The binder, an antibody Fv, covered a largely helical face of a DUF4168 domain-containing protein from Ignavibacteriota, along with part of its hydrophobic N-terminal segment. Every structure and outcome here was predicted, and none rests on a binding measurement.

Target sequence, possibly one domain of the protein: MKIRTVAMLLSISMFAAAFTVTGYGSSADDAMAVMKEYVETLESIKTVDDANAMKGKLQELGKKLSEMNGTEAEAQKLAEDPEFSELTQKMMNEVGRLMKDSEIGPIVTEAMQSISN

Starting Fv, the first baseline: VH: QVQLPESGPRLVKPSETLSLTCSVSGEPIGESLGAWTWIRQHPGKGLEWIGNIGFNGFRNYSPSLKTRLTISIDTSKNQFYLRLNSATAADTAVYYCAREALDETEDGRFFTKIDVWGQGTTVTVSS VL: DIVMTQSPLSLPVTPGEPASISCRSSQSVVDGNGDNFLDWYLQKPGQSPQLLIYLGSNRASGVPDRFSGSGSGTYFTLKISRVEAEDVGVYYCMQLFFENRTFGQGTKVEIK

Here is the predicted structure of the unmutated complex.
Amino acid sequence: MKIRTVAMLLSISMFAAAFTVTGYGSSADDAMAVMKEYVETLESIKTVDDANAMKGKLQELGKKLSEMNGTEAEAQKLAEDPEFSELTQKMMNEVGRLMKDSEIGPIVTEAMQSISN
Amino acid sequence: QVQLPESGPRLVKPSETLSLTCSVSGEPIGESLGAWTWIRQHPGKGLEWIGNIGFNGFRNYSPSLKTRLTISIDTSKNQFYLRLNSATAADTAVYYCAREALDETEDGRFFTKIDVWGQGTTVTVSS
Amino acid sequence: DIVMTQSPLSLPVTPGEPASISCRSSQSVVDGNGDNFLDWYLQKPGQSPQLLIYLGSNRASGVPDRFSGSGSGTYFTLKISRVEAEDVGVYYCMQLFFENRTFGQGTKVEIK
């Protein structure tokens, strides 16, 4: 699996999953909070033991993001929010860091593939 | 060498759907690590970003077009598509497809850039 | 939406003279690492646009060193140290810090 493909999938999936016209239950603030926790979880991974410990949490957060819905107005709010842009950049950079590690990379890749399904 | 010819009907009637195809050659679209992009240019005016689609089907759309816009990809044909419903005369423009390539700084930070453009195709929306 | 404002909109130049184009964004386009998500494009007459500068200051492959980009945050400048006839066309800045990319209005550079 190519490292850049995984980083792009994560960023893309959260947008697609969070914002449908049906509009039940999710807000831009809710999506931001889950995104923050996802990025913080990625940032916490420094060792193989960390990756194994956090795999389930990444899968849970990824599933949560993939199931979020929002209105077009909520989607536009995120698209113009500099904090969301910062989080997206941090996520891509942290995934890139983790994927370069030959032991951590496969674990994180498996944890993240649930988002693209 | 990557090339991105646009194709589709040159004349679209008002209220009908504007549909364009970008045929990618020189690179497998399914193995690309960036996004595939549509941009348009109204007569005598500047460039307007329409939206993009990534390898896995991710889409990001201009807010002004979002309710009428669909961008899709077919990796088996090495093509991606623009569909704009309910066309009006205001949609008359030259339409470009482009590659938004994913790249990395020396320090391992990711970014994208639009580094390859198609030749453009003119679409007129008129009775 | 993020507005990109270019100045001037029209720039007649004499060959061999310098040229300078400014681009201002309605919101900052720099991230926490100091990367400026601001690109410059040139559309020569009758051609598709082409990338000149990415991340505020990096020249794209094949772009002559007479082109330079600078600036940070909300204000950016493209400079051509000595304009050549082949440099005529419309120059655009574009921000891609926010998910919705936006172009400036364009600056038409032409020989006077």
């Amino acid at each position: 699996m190519k490292i850049r493909t995984v980083a792009m999938l994560l960023s893309i999936s959260m947008f697609a999953a969070a914002f449908t016209v049906t509009g039940y239950g999710s807000s831009a603030d809710d999506a931001m909070a889950v995104m923050k926790e996802y990025v913080e979880t990625l940032e916490s991974i420094k060792t193989v033991d960390d990756a194994n410990a956090m795999k389930g949490k990444l899968q849970e957060l990824g599933k949560k993001l993939s199931e979020m819905n929002g209105t077009e107005a909520e989607a536009q709010k995120l698209a113009e929010d500099p904090e969301f842009s910062e989080l997206t950049q941090k996520m891509m950079n942290e995934v890139g860091r983790l994927m370069k590690d030959s032991e951590i990379g496969p674990i994180v890749t498996e944890a993240m593939q649930s988002i693209s399904n | 060498q990557v090339q991105l010819p646009e194709s589709g009907p040159r004349l679209v009637k008002p209220s009908e759907t504007l549909s364009l195809t970008c045929s990618v050659s020189g690179e497998p679209i399914g193995e690309s690590l960036g996004a595939w992009t549509w941009i348009r240019q109204h007569p005598g005016k500047g460039l307007e970003w329409i939206g993009n689609i990534g390898f896995n089907g991710f889409r990001n759309y201009s807010p002004s077009l979002k309710t009428r816009l669909t961008i899709s990809i077919d990796t088996s044909k090495n093509q991606f598509y623009l569909r704009l419903n309910s066309a009006t005369a205001a949609d008359t423009a030259v339409y470009y497809c482009a590659r938004e390539a994913l790249d990395e700084t020396e320090d391992g930070r990711f970014f994208t850039k639009i580094d390859v453009w198609g030749q453009g195709t003119t679409v007129t929306v008129s009775s | 939406d993020i507005v990109m404002t270019q100045s001037p909109l029209s720039l007649p130049v004499t060959p061999g003279e310098p040229a300078s184009i400014s681009c201002r964004s309605s919101q900052s386009v720099v991230d926490g690492n100091g990367d400026n998500f601001l690109d410059w494009y040139l559309q020569k007459p009758g051609q598709s646009p082409q990338l000149l500068i990415y991340l505020g200051s990096n020249r794209a492959s094949g772009v002559p060193d007479r082109f330079s980009g600078s600036g940070s945050g909300t204000y950016f400048t493209l400079k051509i140290s000595r304009v050549e006839a082949e440099d005529v066309g419309v120059y655009y800045c574009m921000q891609l810090f926010f998910e919705n990319r936006t172009f400036g209005q364009g600056t038409k550079v032409e020989i006077k």

Numbering runs sequentially along each chain. Initially, light CDR-L3 lay against the target from Ala79 to Glu86, and light CDR-L1 met target Glu86 and Gln89. Heavy Phe110 packed on target Met92 and Gly96, while heavy Glu104 formed a salt bridge with target Lys100.

## Mutant 1: heavy 56, light 37 and 98

Heavy Asn56Leu + light Phe37Leu + light Phe98Arg replaced an asparagine grazing target Ile12 and Ser13, a ring on target Gln89, and a ring on target Glu80, Asp81 and Pro82. The combination was computed to be strongly unfavorable. No reliable pose emerged. Losing aromatic packing may have mattered, but no mutation could be singled out.

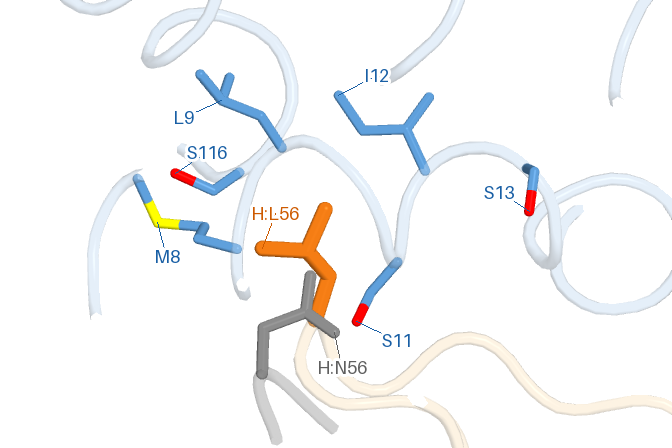
Heavy Asn56Leu near target Ser11, Ile12 and Ser13, with the old side chain gray, the new one orange and target residues blue. Dashes in these pictures mark polar contacts in a single prediction; only those that persist from model to model count as bonds in the text.

## Mutant 2: light 32

Light Gly32Ser changed a CDR-L1 residue whose backbone hydrogen-bonded to target Glu86. The calculation favored it, and it became the baseline. Serine kept that bond and added one through its side chain, while the pose shifted and light Phe98 reached target Ala79. A small hydroxyl donor probably suited the nearby carboxylate.

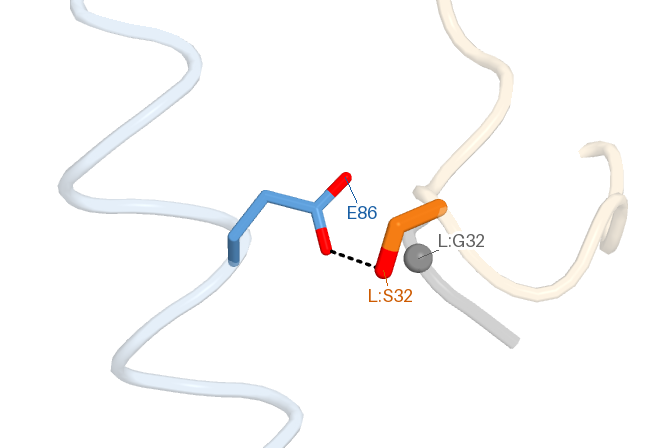
Light Gly32Ser beside target Glu86.

## Mutant 3: heavy 103

Heavy Asp103Asn removed a CDR-H3 charge that had no consistent target contact. It scored level with the baseline and was not kept. Asparagine found no steady partner either, although the pose moved, so the charge seemed to matter little.

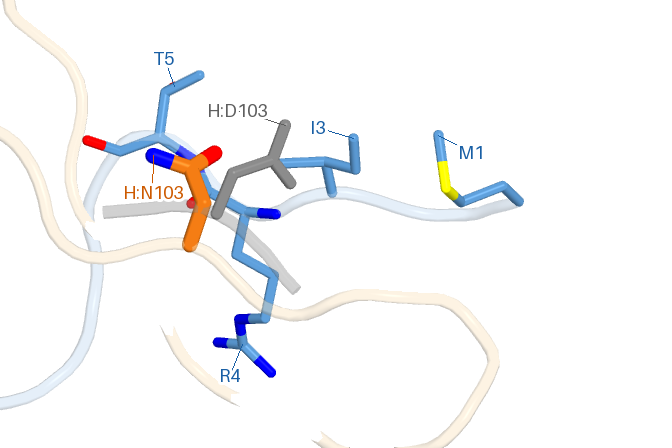
Heavy Asp103Asn with target Met1, Ile3, Arg4 and Thr5.

## Mutant 4: heavy 58, light 32 and 97

Next came heavy Phe58Leu + light Ser32Gly + light Phe97Tyr. Heavy Phe58 had rested on target Met14 and light Ser32 had bonded to target Glu86. Light Phe97 had packed on target Pro82, Ser85 and Glu86, with a backbone bond to Ser85. The set scored below the baseline.

In a shifted pose, leucine still touched Met14, and tyrosine traded Pro82 for target Gln89 and hydrogen-bonded to Glu86. Glycine gave up the serine's side-chain bond, a plausible cost given mutant 2, though the other mutations may have contributed.

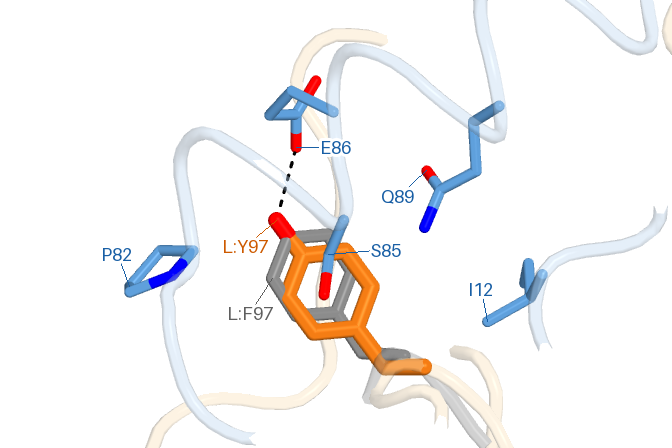
Light Phe97Tyr with target Pro82, Ser85, Glu86 and Gln89.

## Mutant 5: light 31

Light Asp31Val replaced a carboxylate lying close to the like charge of target Glu86. It was disfavored by the calculation. Valine packed on target Gln89, but the pose shifted, light Phe98 left target Ala79 and light Glu99 left target Phe84. Disturbing CDR-L3 may have outweighed any relief of repulsion.

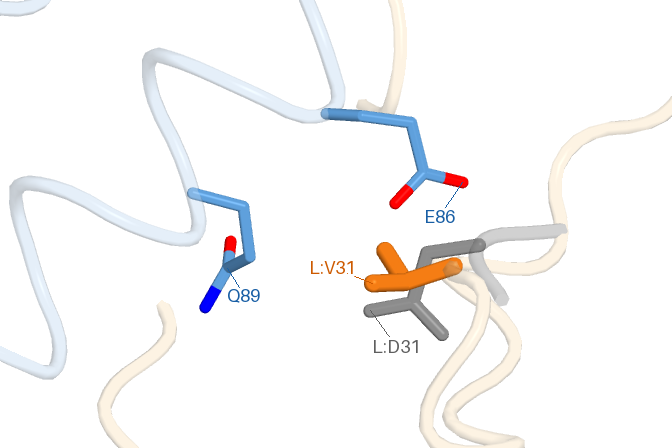
Light Asp31Val near target Glu86 and Gln89.

## Mutant 6: light 98

Light Phe98Lys exchanged the ring lying along target Ala79, Glu80, Asp81 and Pro82 for a flexible cation. It scored far below the baseline, and the complex could not be placed with confidence. Despite its acidic residues, this patch apparently needed a flat packing partner more than a countercharge.

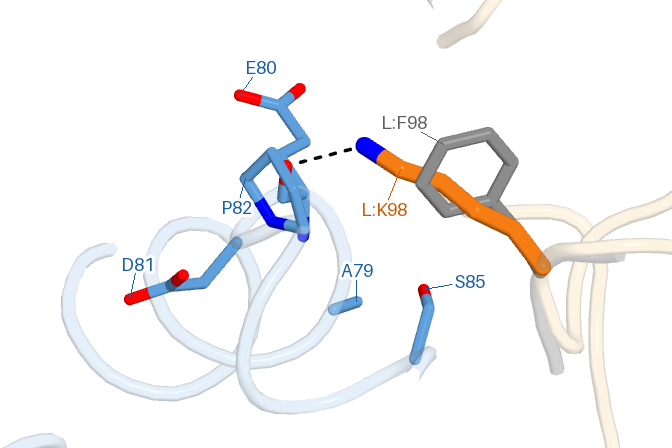
Light Phe98Lys beside target Ala79, Glu80, Asp81 and Pro82.

## Mutant 7: light 99

Light Glu99Ile altered a residue that, in this baseline, packed on target Phe84 and hydrogen-bonded to target Thr88. The mutation was computed to be favorable and was carried forward. Isoleucine kept the Phe84 contact without the hydrogen bond, and light Asp31 no longer crowded target Glu86. A hydrocarbon side chain was probably a better neighbor for the ring than a partly buried charge.

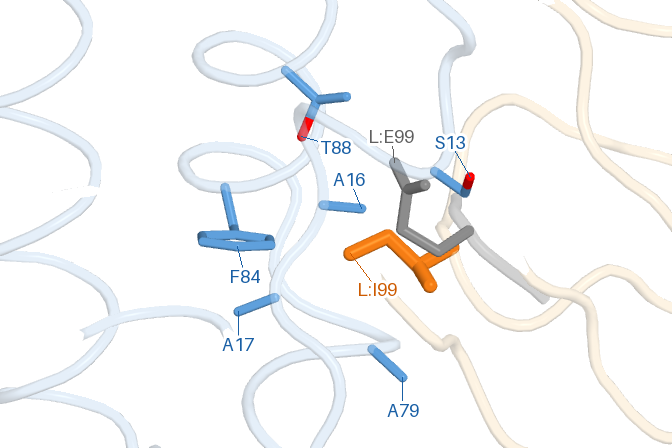
Light Glu99Ile with target Ala79, Phe84 and Thr88.

## Mutant 8: heavy 57 and 59, light 97

In heavy Gly57His + heavy Arg59Phe + light Phe97Asn, the glycine had brushed target Ser116 and the arginine target Ala16 and Ala18. The phenylalanine had packed on target Pro82, Ser85 and Glu86. The calculation heavily disfavored this mutant and gave no dependable pose. Either added bulk in CDR-H2 or loss of the light-chain ring could have been responsible.

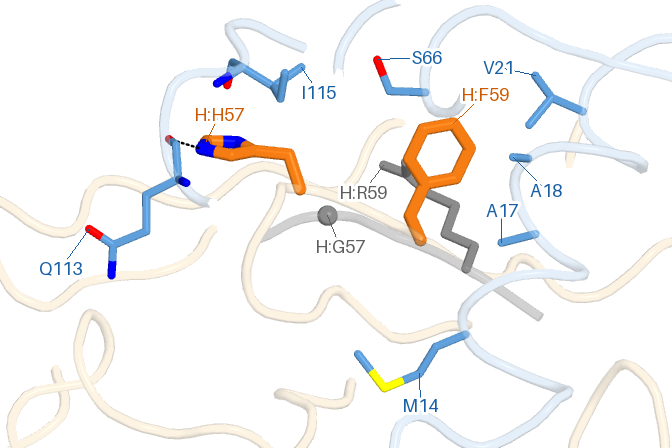
Heavy Arg59Phe and heavy Gly57His near target Ala17, Ala18, Gln113 and Ile115.

## Mutant 9: light 97

Light Phe97Ala, on its own, stripped away the ring covering target Pro82, Ser85 and Glu86. It scored below the baseline. Alanine made backbone hydrogen bonds to target Ser85 and Gln89, but the packing was gone. The backbone bonds apparently could not replace a broad side chain against the helix.

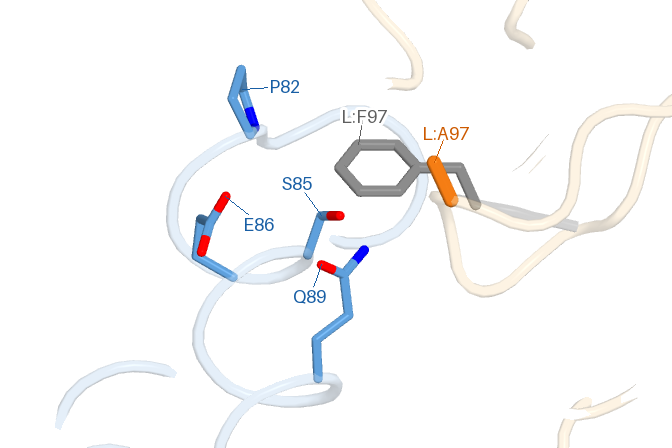
Light Phe97Ala with target Pro82, Ser85, Glu86 and Gln89.

## Mutant 10: light 31

Light Asp31Ala shortened a residue that now only skimmed target Glu86 and Gln89. The calculation was indifferent, and the baseline stood. Alanine stayed in faint contact with Glu86. With valine disfavored on an earlier baseline, removing this charge seemed to offer no benefit in itself.

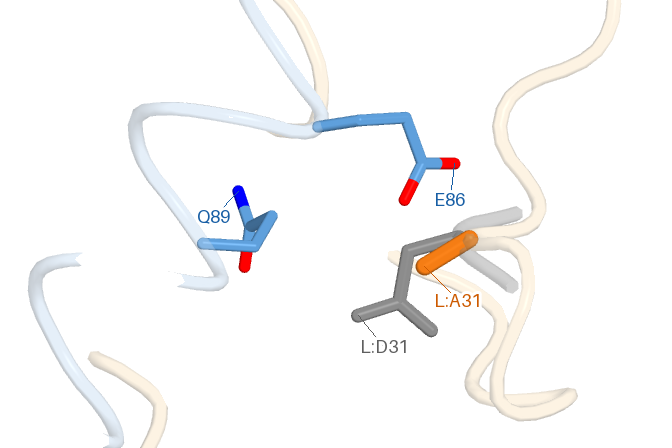
Light Asp31Ala near target Glu86 and Gln89.

## Mutant 11: heavy 35, light 99 and 100

Heavy Ala35Phe + light Ile99Phe + light Asn100Pro changed an alanine marginally touching target Ser11 and Ser13, the isoleucine on target Phe84, and an asparagine grazing target Ala79. It scored about even with the baseline and was dropped. In a shifted pose, heavy Phe35 packed on target Leu10, light Phe99 lost Phe84 and merely brushed Ala79, and proline had no steady contact. Gains and losses may have cancelled.

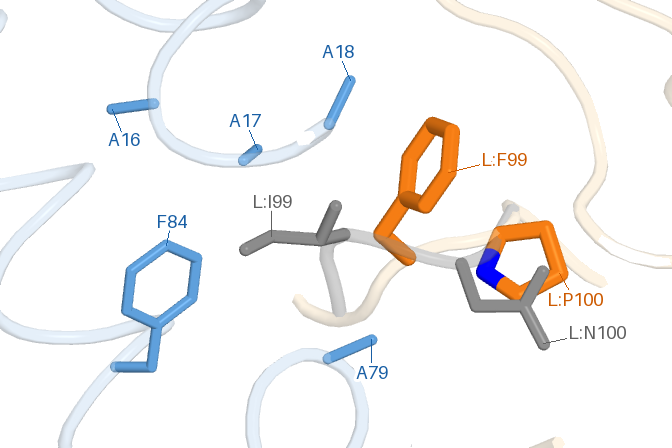
Light Ile99Phe and light Asn100Pro with target Ala16, Ala17, Ala79 and Phe84.

## Mutant 12: light 98

Light Phe98Trp enlarged the ring lying on the target from Ala79 to Pro82. This was computed to be very unfavorable. Tryptophan still packed on target Glu80, Asp81 and Pro82 but lost Ala79. Heavy Phe58 left target Ser66, and light Asp1 lost a hydrogen bond to target Gln76. The site seemed sensitive to ring shape, although the contacts did not fully explain so large a penalty.

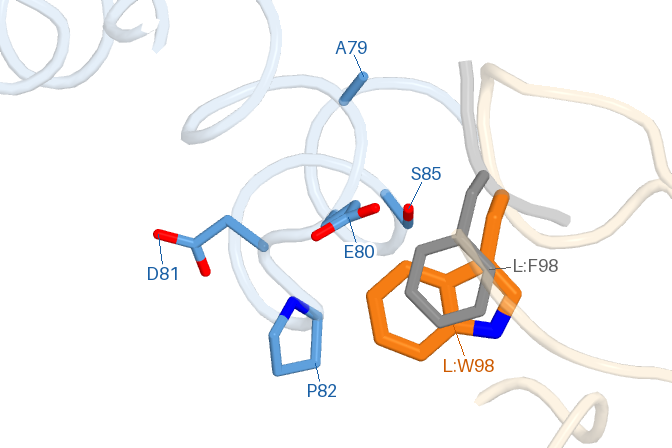
Light Phe98Trp beside target Ala79, Glu80, Asp81 and Pro82.

## Mutant 13: heavy 58, light 30 and 98

The mutations were heavy Phe58Ile + light Val30Ala + light Phe98His. Heavy Phe58 had by now settled on target Gly62, Ser66 and Ile115, light Val30 lightly touched target Glu86, and light Phe98 spanned target Ala79 to Pro82. The calculation disfavored the set.

As the pose shifted, isoleucine landed on target Ser11 and Met14, alanine lost contact, and histidine packed only on target Glu80. That reduced coverage fitted the other results at light 98, but its share was not isolated.

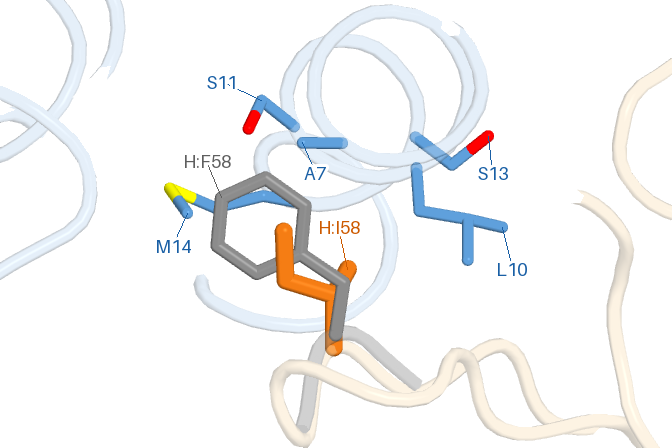
Heavy Phe58Ile near target Leu10, Ser11, Ser13 and Met14, with the old binder laid onto the new pose.

## Mutant 14: heavy 59

Heavy Arg59Asn replaced a long cation at the fringe of target Ala16 and Ala18. The computed effect was negligible, and the mutation was not retained. Asparagine made no lasting contact, suggesting that the arginine had contributed little.

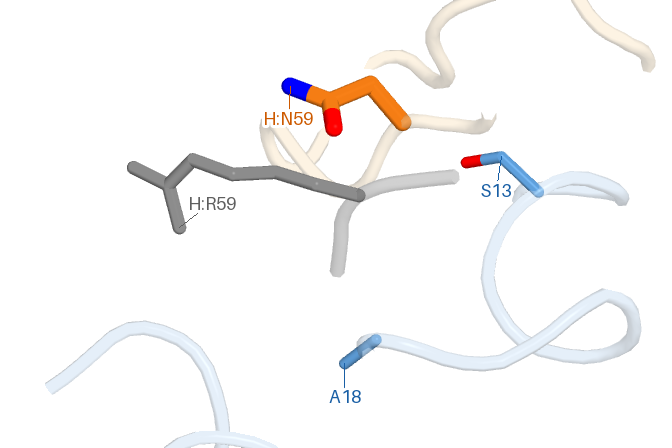
Heavy Arg59Asn with target Ser13 and Ala18.

## Mutant 15: heavy 31, 35 and 54

Heavy Glu31Val + heavy Ala35Asp + heavy Gly54Ala altered peripheral residues, the first brushing target Ala7 and the others target Ser11 and Ser13. The mutant scored on a par with the baseline, which stayed. Aspartate hydrogen-bonded to both serines, while valine and alanine made only glancing contacts. Heavy Lys66 lost its hold on target Gly70, Glu72 and Ala75. That loss, or the cost of desolvating aspartate, may have offset the new bonds.

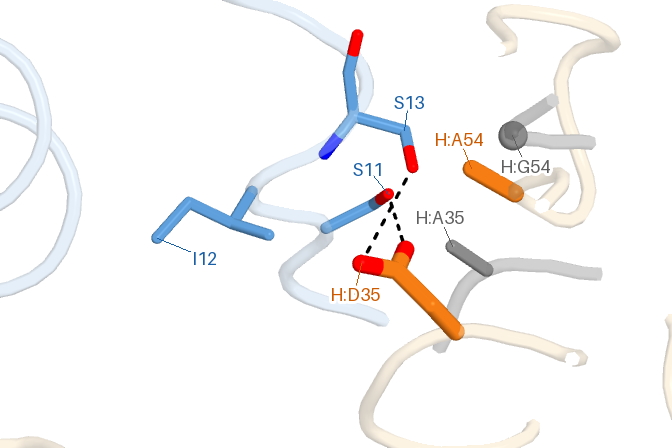
Heavy Ala35Asp and heavy Gly54Ala beside target Ser11, Ile12 and Ser13.

## Mutant 16: heavy 59 and 102, light 97

Heavy Arg59Thr + heavy Leu102Met + light Phe97Trp replaced the arginine near target Ala16 and Ala18, a leucine on target Leu10, and the ring on target Pro82, Ser85 and Glu86. Together they scored above the baseline and were all carried forward.

Threonine remained peripheral, while methionine packed on target Met14 and Met92. Tryptophan kept the backbone bond to Ser85 and lay along Ser85, Glu86 and Gln89, and heavy Phe110 gained contacts with target Gln89 and Asn93. Better packing along this helix was a likely cause, but none of these mutations was tested alone.

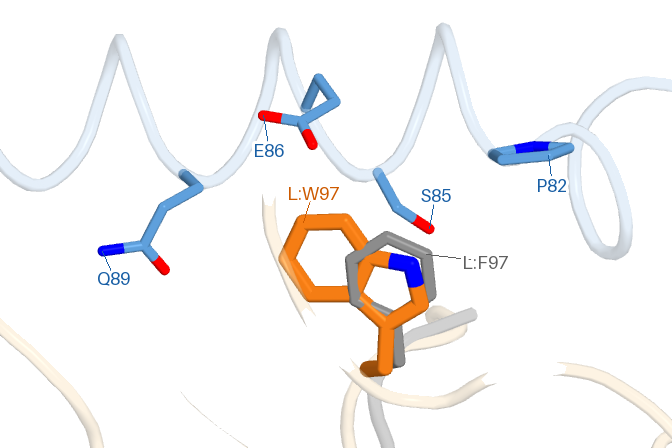
Light Phe97Trp with target Pro82, Ser85, Glu86 and Gln89.

## Mutant 17: light 100

Light Asn100Tyr put a ring where asparagine had only grazed target Ala79. The calculation showed no real preference, so the baseline was unchanged. Tyrosine packed on Ala79 and the pose shifted, but this extra contact apparently added little.

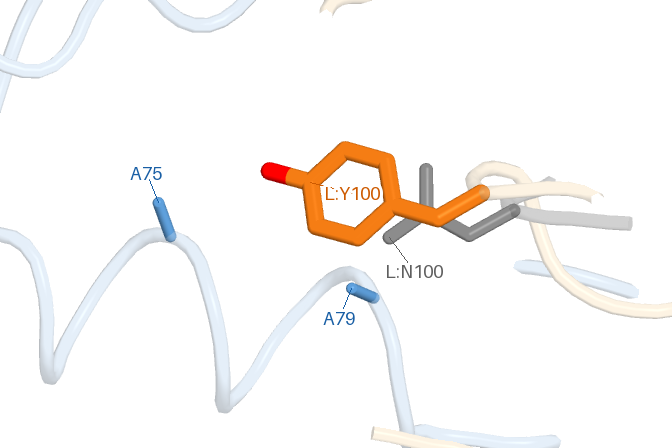
Light Asn100Tyr near target Ala75 and Ala79.

## What the predictions favor

The best design was mutant 16, carrying heavy Arg59Thr + heavy Leu102Met + light Gly32Ser + light Glu99Ile + light Phe97Trp. It scored far above the starting Fv, although its interface was predicted with only moderate confidence.

Final sequence: VH: QVQLPESGPRLVKPSETLSLTCSVSGEPIGESLGAWTWIRQHPGKGLEWIGNIGFNGFTNYSPSLKTRLTISIDTSKNQFYLRLNSATAADTAVYYCAREAMDETEDGRFFTKIDVWGQGTTVTVSS VL: DIVMTQSPLSLPVTPGEPASISCRSSQSVVDSNGDNFLDWYLQKPGQSPQLLIYLGSNRASGVPDRFSGSGSGTYFTLKISRVEAEDVGVYYCMQLWFINRTFGQGTKVEIK

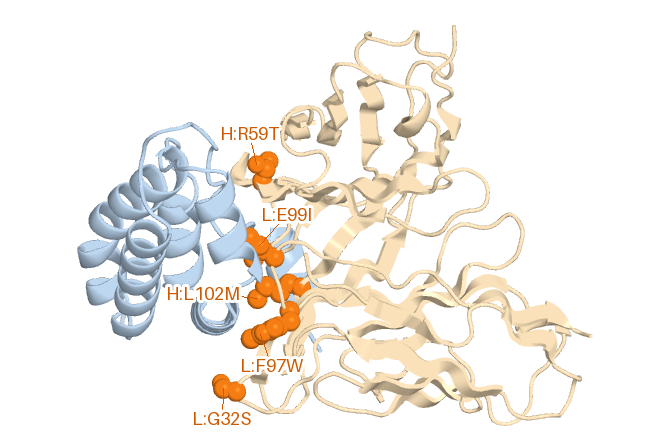
The final complex, with the target pale blue, the binder pale orange and side chains that differ from the start as orange spheres.

The predictions favored close packing against the target from Ala79 to Gln89, with light CDR-L3 central. Light 98 did best as phenylalanine, on target Glu80 and Pro82. Light 97 seemed to need a large aromatic against target Ser85 and Glu86, with tryptophan present in the best combination. Isoleucine was preferred to glutamate at light 99, beside target Phe84, and serine to glycine at light 32, where it could donate a hydrogen bond to target Glu86.

On the heavy chain, Met102 and Phe110 covered target Met92, and Glu104 paired with target Lys100, though the last two binder positions were never varied. Heavy CDR-H1 and CDR-H2 met the target's N-terminal segment, but those contacts changed often and were a less certain guide.

The calculations argued against lysine or tryptophan at light 98, alanine at light 97 and valine at light 31. Removing peripheral charges or adding contacts at the rim brought no clear predicted gain in itself, and an acidic target patch was not reason enough to trade a well-seated ring for a cation.